The starting design was a 118-residue nanobody directed at a Rap1a immunity protein domain-containing protein from Shewanella. The target sequence used may represent a single domain of that protein. All structures and binding effects described here came from computer modelling, and none was measured.

Target sequence: MKSVYRSFALLALPLLLICNNAKAEVDMGTYLNLCRASQDVCKLMFFSTVDGIKWGVLTNENYRGETDIKTQQHFFCWDELSKKSQSALFDEFFNSLNVNDFSSGTGAQLPLAYAVTASLKAKYPSCKK

Starting nanobody: QVQLVQSGGGLVQAGGSLRLSCAASVRLDEFYLMGWYRQAPGKQRELVADIASMGPTNYADSGKGRFTISRDNAKNTVYLQMNRLKPEDTAVYYCHAKRLGVKDSEAWGQGTQVTVSS

Co-folded model of the target and the binder:
């Protein structure tokens, strides 16, 4: 009886520590450190981030009743963005990035997803009139 | 070219308050970082406060607890609320902003004199 309760308590403590560490978004400072450690991780995280952004935007267009790609241009110009490979978008992001602004301070706290979204929005703004 | 137009400032007695404003010629969502710097006579320009696009703020120790940076995206304007002003806060205050997704687009405001009398 007592050993069963002790076993459950011991298992619960590690789970609490894991949950406390799971809340952080990947920020630009952490991302740039990962990029220095592994180019493969750097690209994978970027590609996954871009896919999430693209689907989020397209899903929002569908919820707003825009189900035709030609009318789904309110946030991104898909006519131009869809022509770019993931590798091309990766190169564009890093070529336009001032890395020092994101290595420390307030810029390093900027979420990766926000930085990628802002970069894509600046290069592929709406083409719907 | 991005323009930052400052307003506010002036002469105030110690313990008083001022709000500085910085209006941008483009939408604020084009900037990943906006902030306020100040330069007292004979000193180097120093950061006072900055704000990132997703809301994190940073304050220099000299104004921590007394100064508040904020932004109003509808008005394309960044504010610095300065409370409990001290004579040591006397300086020219500059608005600063950096764009994301394009290279090296920094902009500076024209500067606003703040004078705090004892």
């Amino acid at each position: 009886m007592k050993s069963v309760y002790r076993s459950f308590a011991l298992l619960a403590l590690p789970l609490l520590l894991i949950c406390n560490n799971a809340k952080a978004e990947v920020d630009m400072g952490t991302y740039l450190n990962l990029c220095r450690a592994s180019q493969d991780v750097c690209k994978l995280m970027f590609f996954s981030t871009v896919d999430g952004i693209k689907w989020g935007v397209l899903t929002n267009e569908n919820y707003r009743g825009e189900t035709d790609i030609k009318t789904q241009q309110h946030f991104f110009c898909w006519d131009e963005l869809s022509k770019k490979s993931q590798s091309a978008l990766f190169d564009e992001f890093f070529n336009s990035l001032n890395v020092n602004d994101f290595s420390s301070g307030t810029g390093a706290q900027l979420p990766l997803a926000y930085a990628v979204t802002a970069s894509l929005k600046a290069k592929y703004p709406s083409c719907k009139k | 070219q991005v323009q930052l137009v400052q307003s506010g400032g002036g002469l105030v007695q110690a313990g008083g308050s001022l709000r500085l404003s910085c209006a941008a010629s483009v939408r604020l969502d084009e900037f990943y970082l906006m902030g306020w710097y100040r330069q007292a006579p004979g000193k180097q320009r120093e950061l006072v406060a900055d704000i990132a696009s997703m809301g994190p703020t940073n304050y220099a120790d000299s104004g921590k607890g007394r100064f508040t940076i904020s932004r109003d995206n509808a008005k394309n304007t960044v504010y610095l609320q300065m409370n409990r002003l001290k004579p040591e806060d006397t300086a020219v205050y500059y608005c600063h902003a950096k764009r994301l997704g394009v290279k090296d687009s920094e902009a500076w405001g024209q500067g606003t004199q703040v004078t705090v009398s004892s």

At the outset, the model could not place the nanobody on the target with any certainty. Each mutant was built on the best design so far, called the parent, and compared with it. Residues are numbered sequentially along each chain rather than by an antibody convention, and CDR1, CDR2 and CDR3 are the nanobody's variable loops.

## Mutant 1: M54L

M54L left computed binding essentially unchanged. The mutation exchanged a flexible methionine in CDR2 for a branched leucine of similar size and hydrophobicity. Neither version settled into a reliable position on the target, so the comparison said little about what this site needed. The starting design remained the parent.

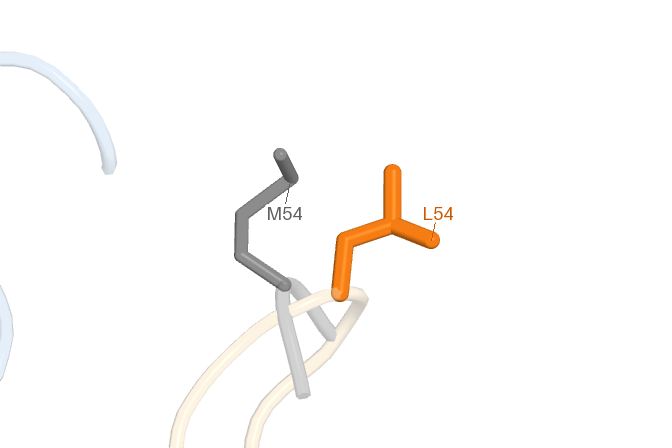
M54L, with the old binder overlaid on the new pose, has the old side chain in gray and the new one in orange, while no target residue (blue in the close-ups) is near enough to be drawn. Dashes in these pictures mark polar contacts in a single prediction; only those that persist from model to model count as bonds in the text.

## Mutant 2: A52S

With A52S, the design ranked about level with the parent. Serine added a hydroxyl group to a small CDR2 side chain, offering a possible hydrogen bond at little cost in space. The placement of the nanobody stayed uncertain, however, and the mutation was not kept.

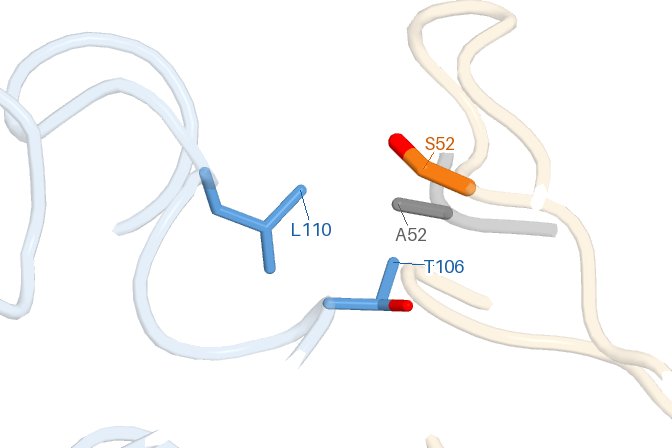
A52S is shown with target residues Thr106 and Leu110.

## Mutant 3: P56N+K103N

P56N+K103N was predicted to weaken binding. It replaced a rigid proline in CDR2 and a positively charged lysine in CDR3 with neutral, polar asparagines. Without a dependable pose before or after, no contact could explain the decline, and the two mutations could not be judged separately. Both were dropped.

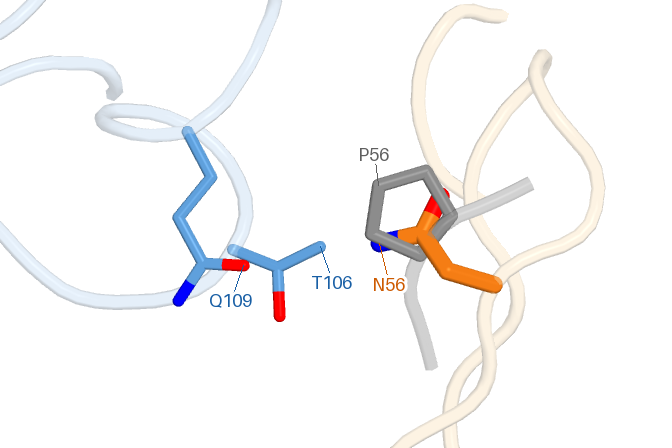
P56N is shown with target residues Thr106 and Gln109.

## Mutant 4: E30F+L33I

Computed binding went up sharply with E30F+L33I, and the nanobody now took a defined position on the target. In CDR1, the new Phe30 rested against target Tyr114, a helix residue, and also formed a hydrogen bond to it through the binder's backbone. Ile33 only grazed target Thr106, Gly107 and Leu110.

A plausible reading is that an aromatic ring suited Tyr114 better than a charged glutamate, which is costly to strip of water. Yet the mutations arrived together, and the change in branching from leucine to isoleucine could also have helped shape the loop. The pair was carried forward as the new parent.

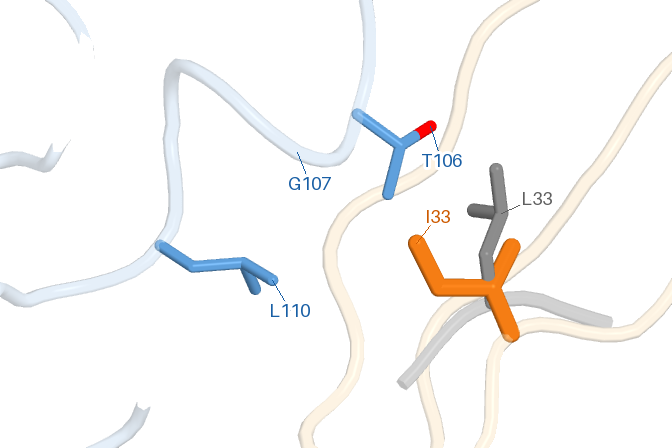
L33I is shown with target residues Thr106, Gly107 and Leu110.

## Mutant 5: Y32R

The Y32R mutant was less likely to bind, by the model. Tyr32 in CDR1 had made only glancing contact with target Tyr114, and arginine did the same. The differences appeared in and around CDR2. Binder Asp50 came to lie against target Thr106, but Pro56 lost its contact with target Gln109, and the backbone hydrogen bonds from binder Thr57 to Gln109 and from binder Asn58 to Thr106 disappeared.

The tyrosine may therefore have supported the binding geometry indirectly, a role that a flexible, charged chain filled poorly. Tyr32 was retained.

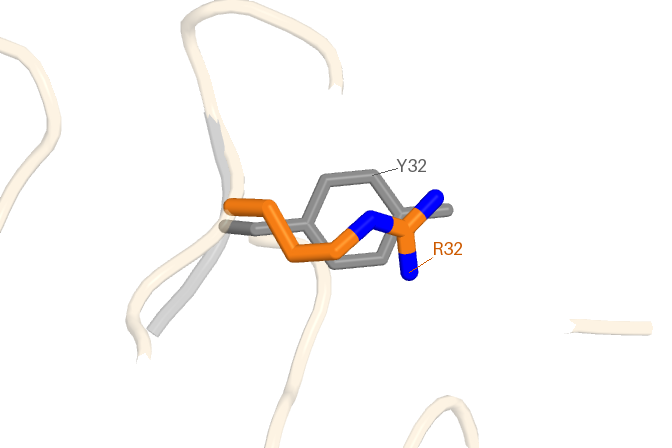
Y32R is shown with no target residue close enough to be drawn.

## Mutant 6: P56I

P56I produced a predicted gain. Proline at this CDR2 position had lain against target Gln109 and Leu110, and isoleucine kept the same partners, so the contacts alone did not explain the improvement. Its branched hydrocarbon side chain may have fitted more closely against Leu110 and the nonpolar stem of Gln109. Removing the proline ring may also have let the backbone relax. This mutant became the parent.

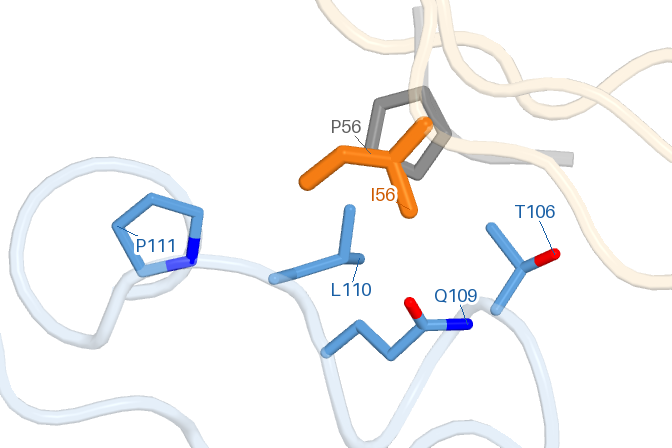
P56I is shown with target residues Thr106, Gln109, Leu110 and Pro111.

## Mutant 7: M54T

M54T made no appreciable difference to predicted binding. Met54 in CDR2 had reached both Leu110 and Tyr114 of the target, whereas the shorter, more polar threonine touched only Tyr114. Giving up the Leu110 contact at no evident cost suggested that it contributed little from this position. With nothing gained, the parent kept Met54.

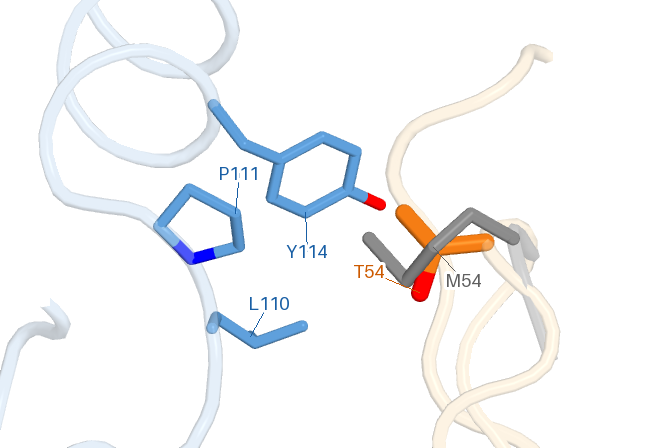
M54T is shown with target residues Leu110, Pro111 and Tyr114.

## Mutant 8: R99G

Computed binding went down with R99G. Arg99 in CDR3 had formed a hydrogen bond to the backbone of target Ala118, while glycine, lacking a side chain, made no lasting contact. Binder Lys103 also lost its hydrogen bond to the backbone of target Asn95, and a new contact between binder Phe31 and target Phe75 did not make up the difference.

The missing arginine bond was a likely cause, although glycine could also have made the loop too flexible. The mutation was discarded.

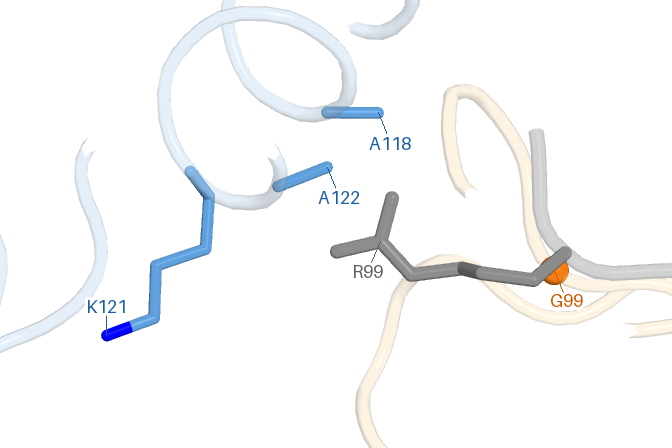
R99G is shown with target residues Ala118, Lys121 and Ala122.

## Mutant 9: R99N

R99N ranked lower than the parent. Asparagine can donate hydrogen bonds, but it did not reproduce the one to the backbone of target Ala118 or find another stable partner. Next door, binder Leu100 came away from target Tyr114.

Taken with the glycine result, this suggested that the position needed reach as well as polarity. Arginine carries its donor groups at the end of a long chain, and asparagine was probably too short to span the gap. Arg99 stayed.

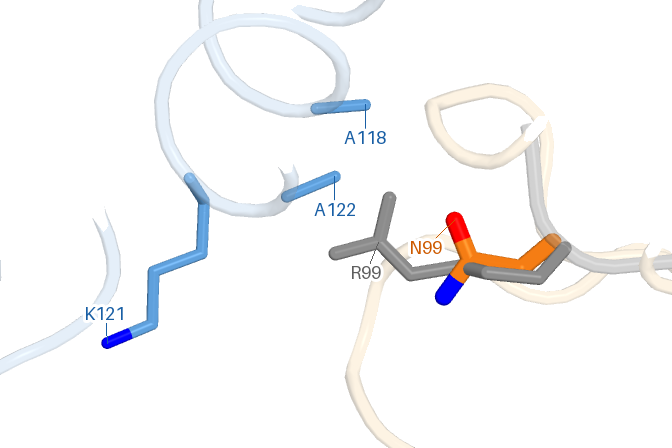
R99N is shown with target residues Ala118, Lys121 and Ala122.

## Mutant 10: F31I

F31I caused a large predicted loss. The ring of Phe31 in CDR1 had lain along a target helix, touching Tyr114, Thr117, Ala118 and Lys121. Isoleucine kept only Ala118. Binder Phe30 picked up contacts with target Phe75, Thr117 and Ala118, but binder Met54 left target Leu110, and Arg99 lost its hydrogen bond to the Ala118 backbone.

Hydrophobicity alone was apparently insufficient. A broad, flat ring can cover successive turns of a helix in a way that a compact, branched side chain cannot. The parent was unchanged.

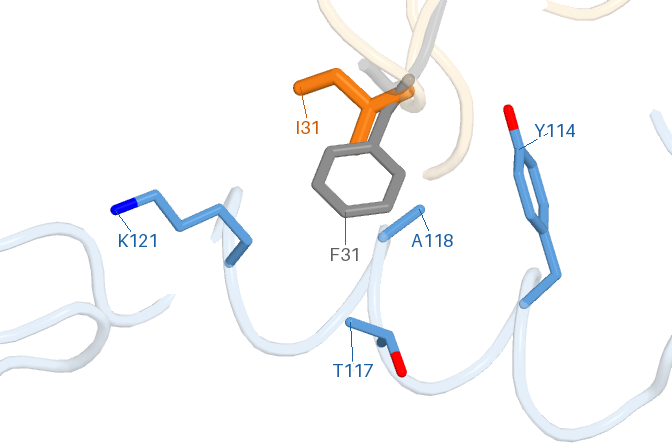
F31I is shown with target residues Tyr114, Thr117, Ala118 and Lys121.

## Mutant 11: Y32I

The model predicted weaker binding for Y32I. Like the tyrosine it replaced, isoleucine merely brushed target Tyr114, and the contacts offered no explanation for the drop. Since both a charged and an aliphatic replacement had ranked lower, the tyrosine may have mattered for the nanobody's own structure, perhaps by supporting CDR1. It was kept again.

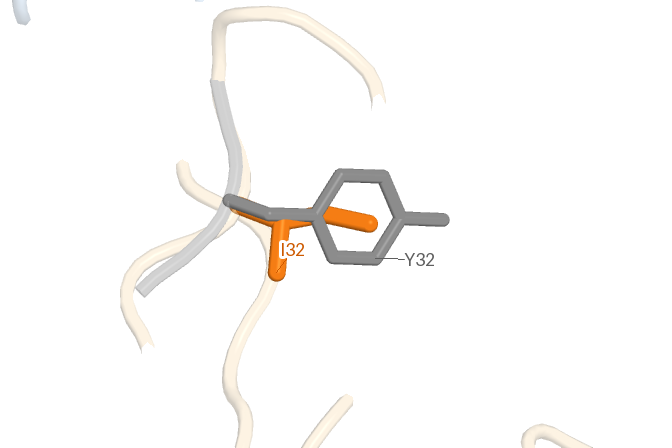
Y32I is shown with no target residue near enough to appear.

## Mutant 12: F30M+A52P

F30M+A52P ranked far below the parent. In CDR1, Met30 preserved the backbone hydrogen bond to target Tyr114 but lost the close side-chain contact that phenylalanine had made. In CDR2, Pro52 pressed against target Thr106 and Leu110, which alanine had only skimmed. Meanwhile, binder Met54 and Ile56 both lost Leu110, and binder Thr57 lost its backbone hydrogen bond to target Gln109.

Proline may have distorted CDR2, gaining contact at its neighbours' expense, and methionine may have been a poor substitute for a ring. Their separate effects were unknown, and neither was kept.

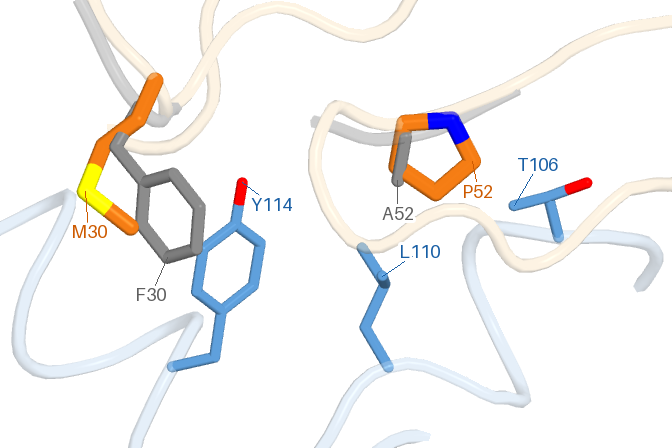
A52P and F30M are shown with target residues Thr106, Leu110 and Tyr114.

## Mutant 13: G101F

G101F was predicted to strengthen binding greatly. Gly101 in CDR3 had made only faint contact with target Ser96, Ser119 and Ala122. Phenylalanine nestled among target Phe93, Ser96, Leu97, Phe102, Ala115, Ala118 and Ser119, a largely hydrophobic pocket formed mostly by helix residues. Binder Leu100 traded its contact with target Tyr114 for one with target Asp101, and binder Lys103 lost its hydrogen bond to the backbone of target Asn95.

The ring probably filled space that glycine had left empty, burying enough nonpolar surface to outweigh those losses. As the only mutation in this mutant, G101F could be credited with the gain, and it entered the parent.

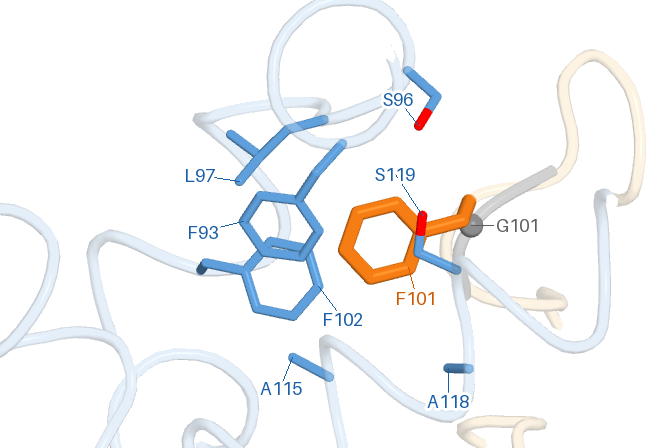
G101F is shown with target residues Phe93, Ser96, Leu97, Phe102, Ala115, Ala118 and Ser119.

## Mutant 14: F30D+S53V

With F30D+S53V, computed binding fell steeply. Asp30 had no persistent contact with the target, losing both the ring contact and the backbone hydrogen bond to Tyr114. Val53 in CDR2 sat more firmly against Tyr114 than serine had. Binder Tyr32 gained contact with target Phe102, and binder Ile33 and Asp50 with target Thr106, but Phe31 slipped away from target Tyr114, Thr117 and Ala118.

The result was consistent with an acidic residue being unsuitable at position 30, where the starting design had carried glutamate. Valine might also have crowded Tyr114, so the loss could not be assigned to aspartate alone. Both mutations were dropped.

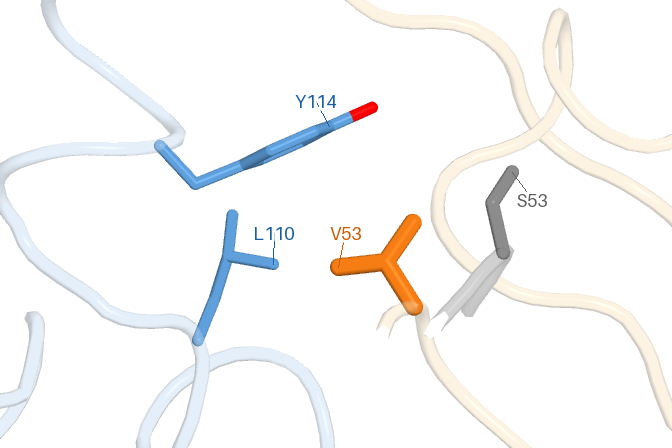
S53V is shown with target residues Leu110 and Tyr114.

## Mutant 15: M54Y

M54Y brought a predicted loss. Where methionine had touched target Leu110 and Tyr114, tyrosine held on to neither. Since the small threonine had been tolerated in an earlier parent, the likely problem was fitting a bulky, rigid ring into this part of CDR2. Met54 remained in place.

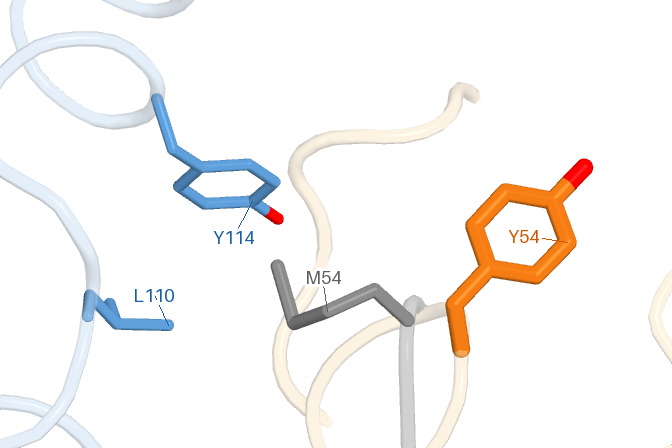
M54Y is shown with target residues Leu110 and Tyr114.

## Mutant 16: F31V

By the model, F31V was much less likely to bind. Valine retained target Ala118 but gave up Tyr114, Thr117 and Lys121. As with isoleucine, binder Phe30 gained contacts with target Phe75, Thr117 and Ala118, while Met54 lost target Leu110 and Arg99 lost its bond to the Ala118 backbone. Binder Leu100 also parted from target Asp101.

The repeated pattern suggested that Phe31 both covered the helix and held the surrounding loops in position, even with Phe101 present. The mutation was not kept.

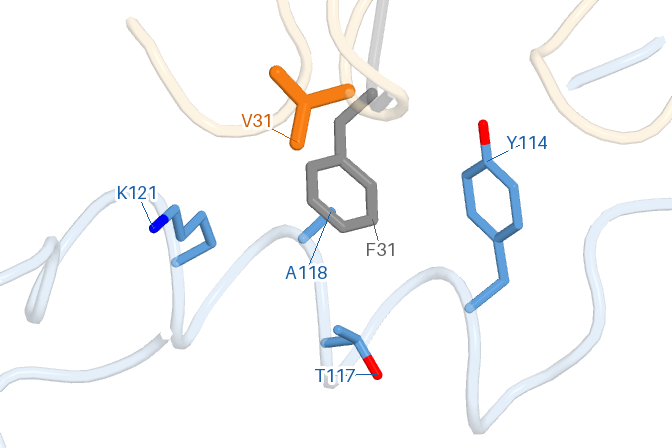
F31V is shown with target residues Tyr114, Thr117, Ala118 and Lys121.

## The resulting design

The best design overall was mutant 13, carrying E30F+L33I+P56I+G101F. It ranked far above the starting nanobody, and its interface was predicted with confidence.

Final nanobody: QVQLVQSGGGLVQAGGSLRLSCAASVRLDFFYIMGWYRQAPGKQRELVADIASMGITNYADSGKGRFTISRDNAKNTVYLQMNRLKPEDTAVYYCHAKRLFVKDSEAWGQGTQVTVSS

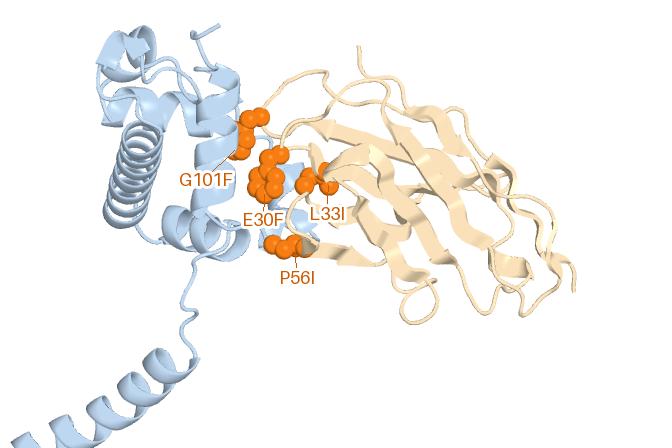
The whole final complex has the target in pale blue, the binder in pale orange and the side chains that differ from the start as orange spheres.

## What the target wants from a binder

The predictions favored aromatic side chains at particular sites. Binder Phe101 filled the pocket lined by target Phe93, Leu97 and Phe102, and binder Phe31 covered the helix from target Tyr114 to Lys121. Binder Phe30 against target Tyr114 also appeared valuable, although it was only ever changed alongside another residue.

In CDR2, the model preferred hydrophobic Ile56 to proline beside target Thr106, Gln109 and Leu110, and accepted methionine or threonine at position 54. In CDR3, it favored the long hydrogen-bond donor Arg99, which reached the backbone of target Ala118.

Other contacts in the final model were never tested by mutation. Binder Asp50 hydrogen-bonded to target Thr106, and the backbones of binder Thr57 and Asn58 bonded to target Gln109 and Thr106, respectively. Binder Lys98 formed a salt bridge with target Asp101, while binder Leu100 lay against target Asp101 and Phe102.

The predictions argued against smaller branched residues at binder position 31, short ones at 99, a bulky ring at 54, and replacing Tyr32 despite its slight contact with the target. More tentatively, because the evidence came from paired mutations, they disfavored acidic residues or methionine at 30, proline at 52 and valine at 53.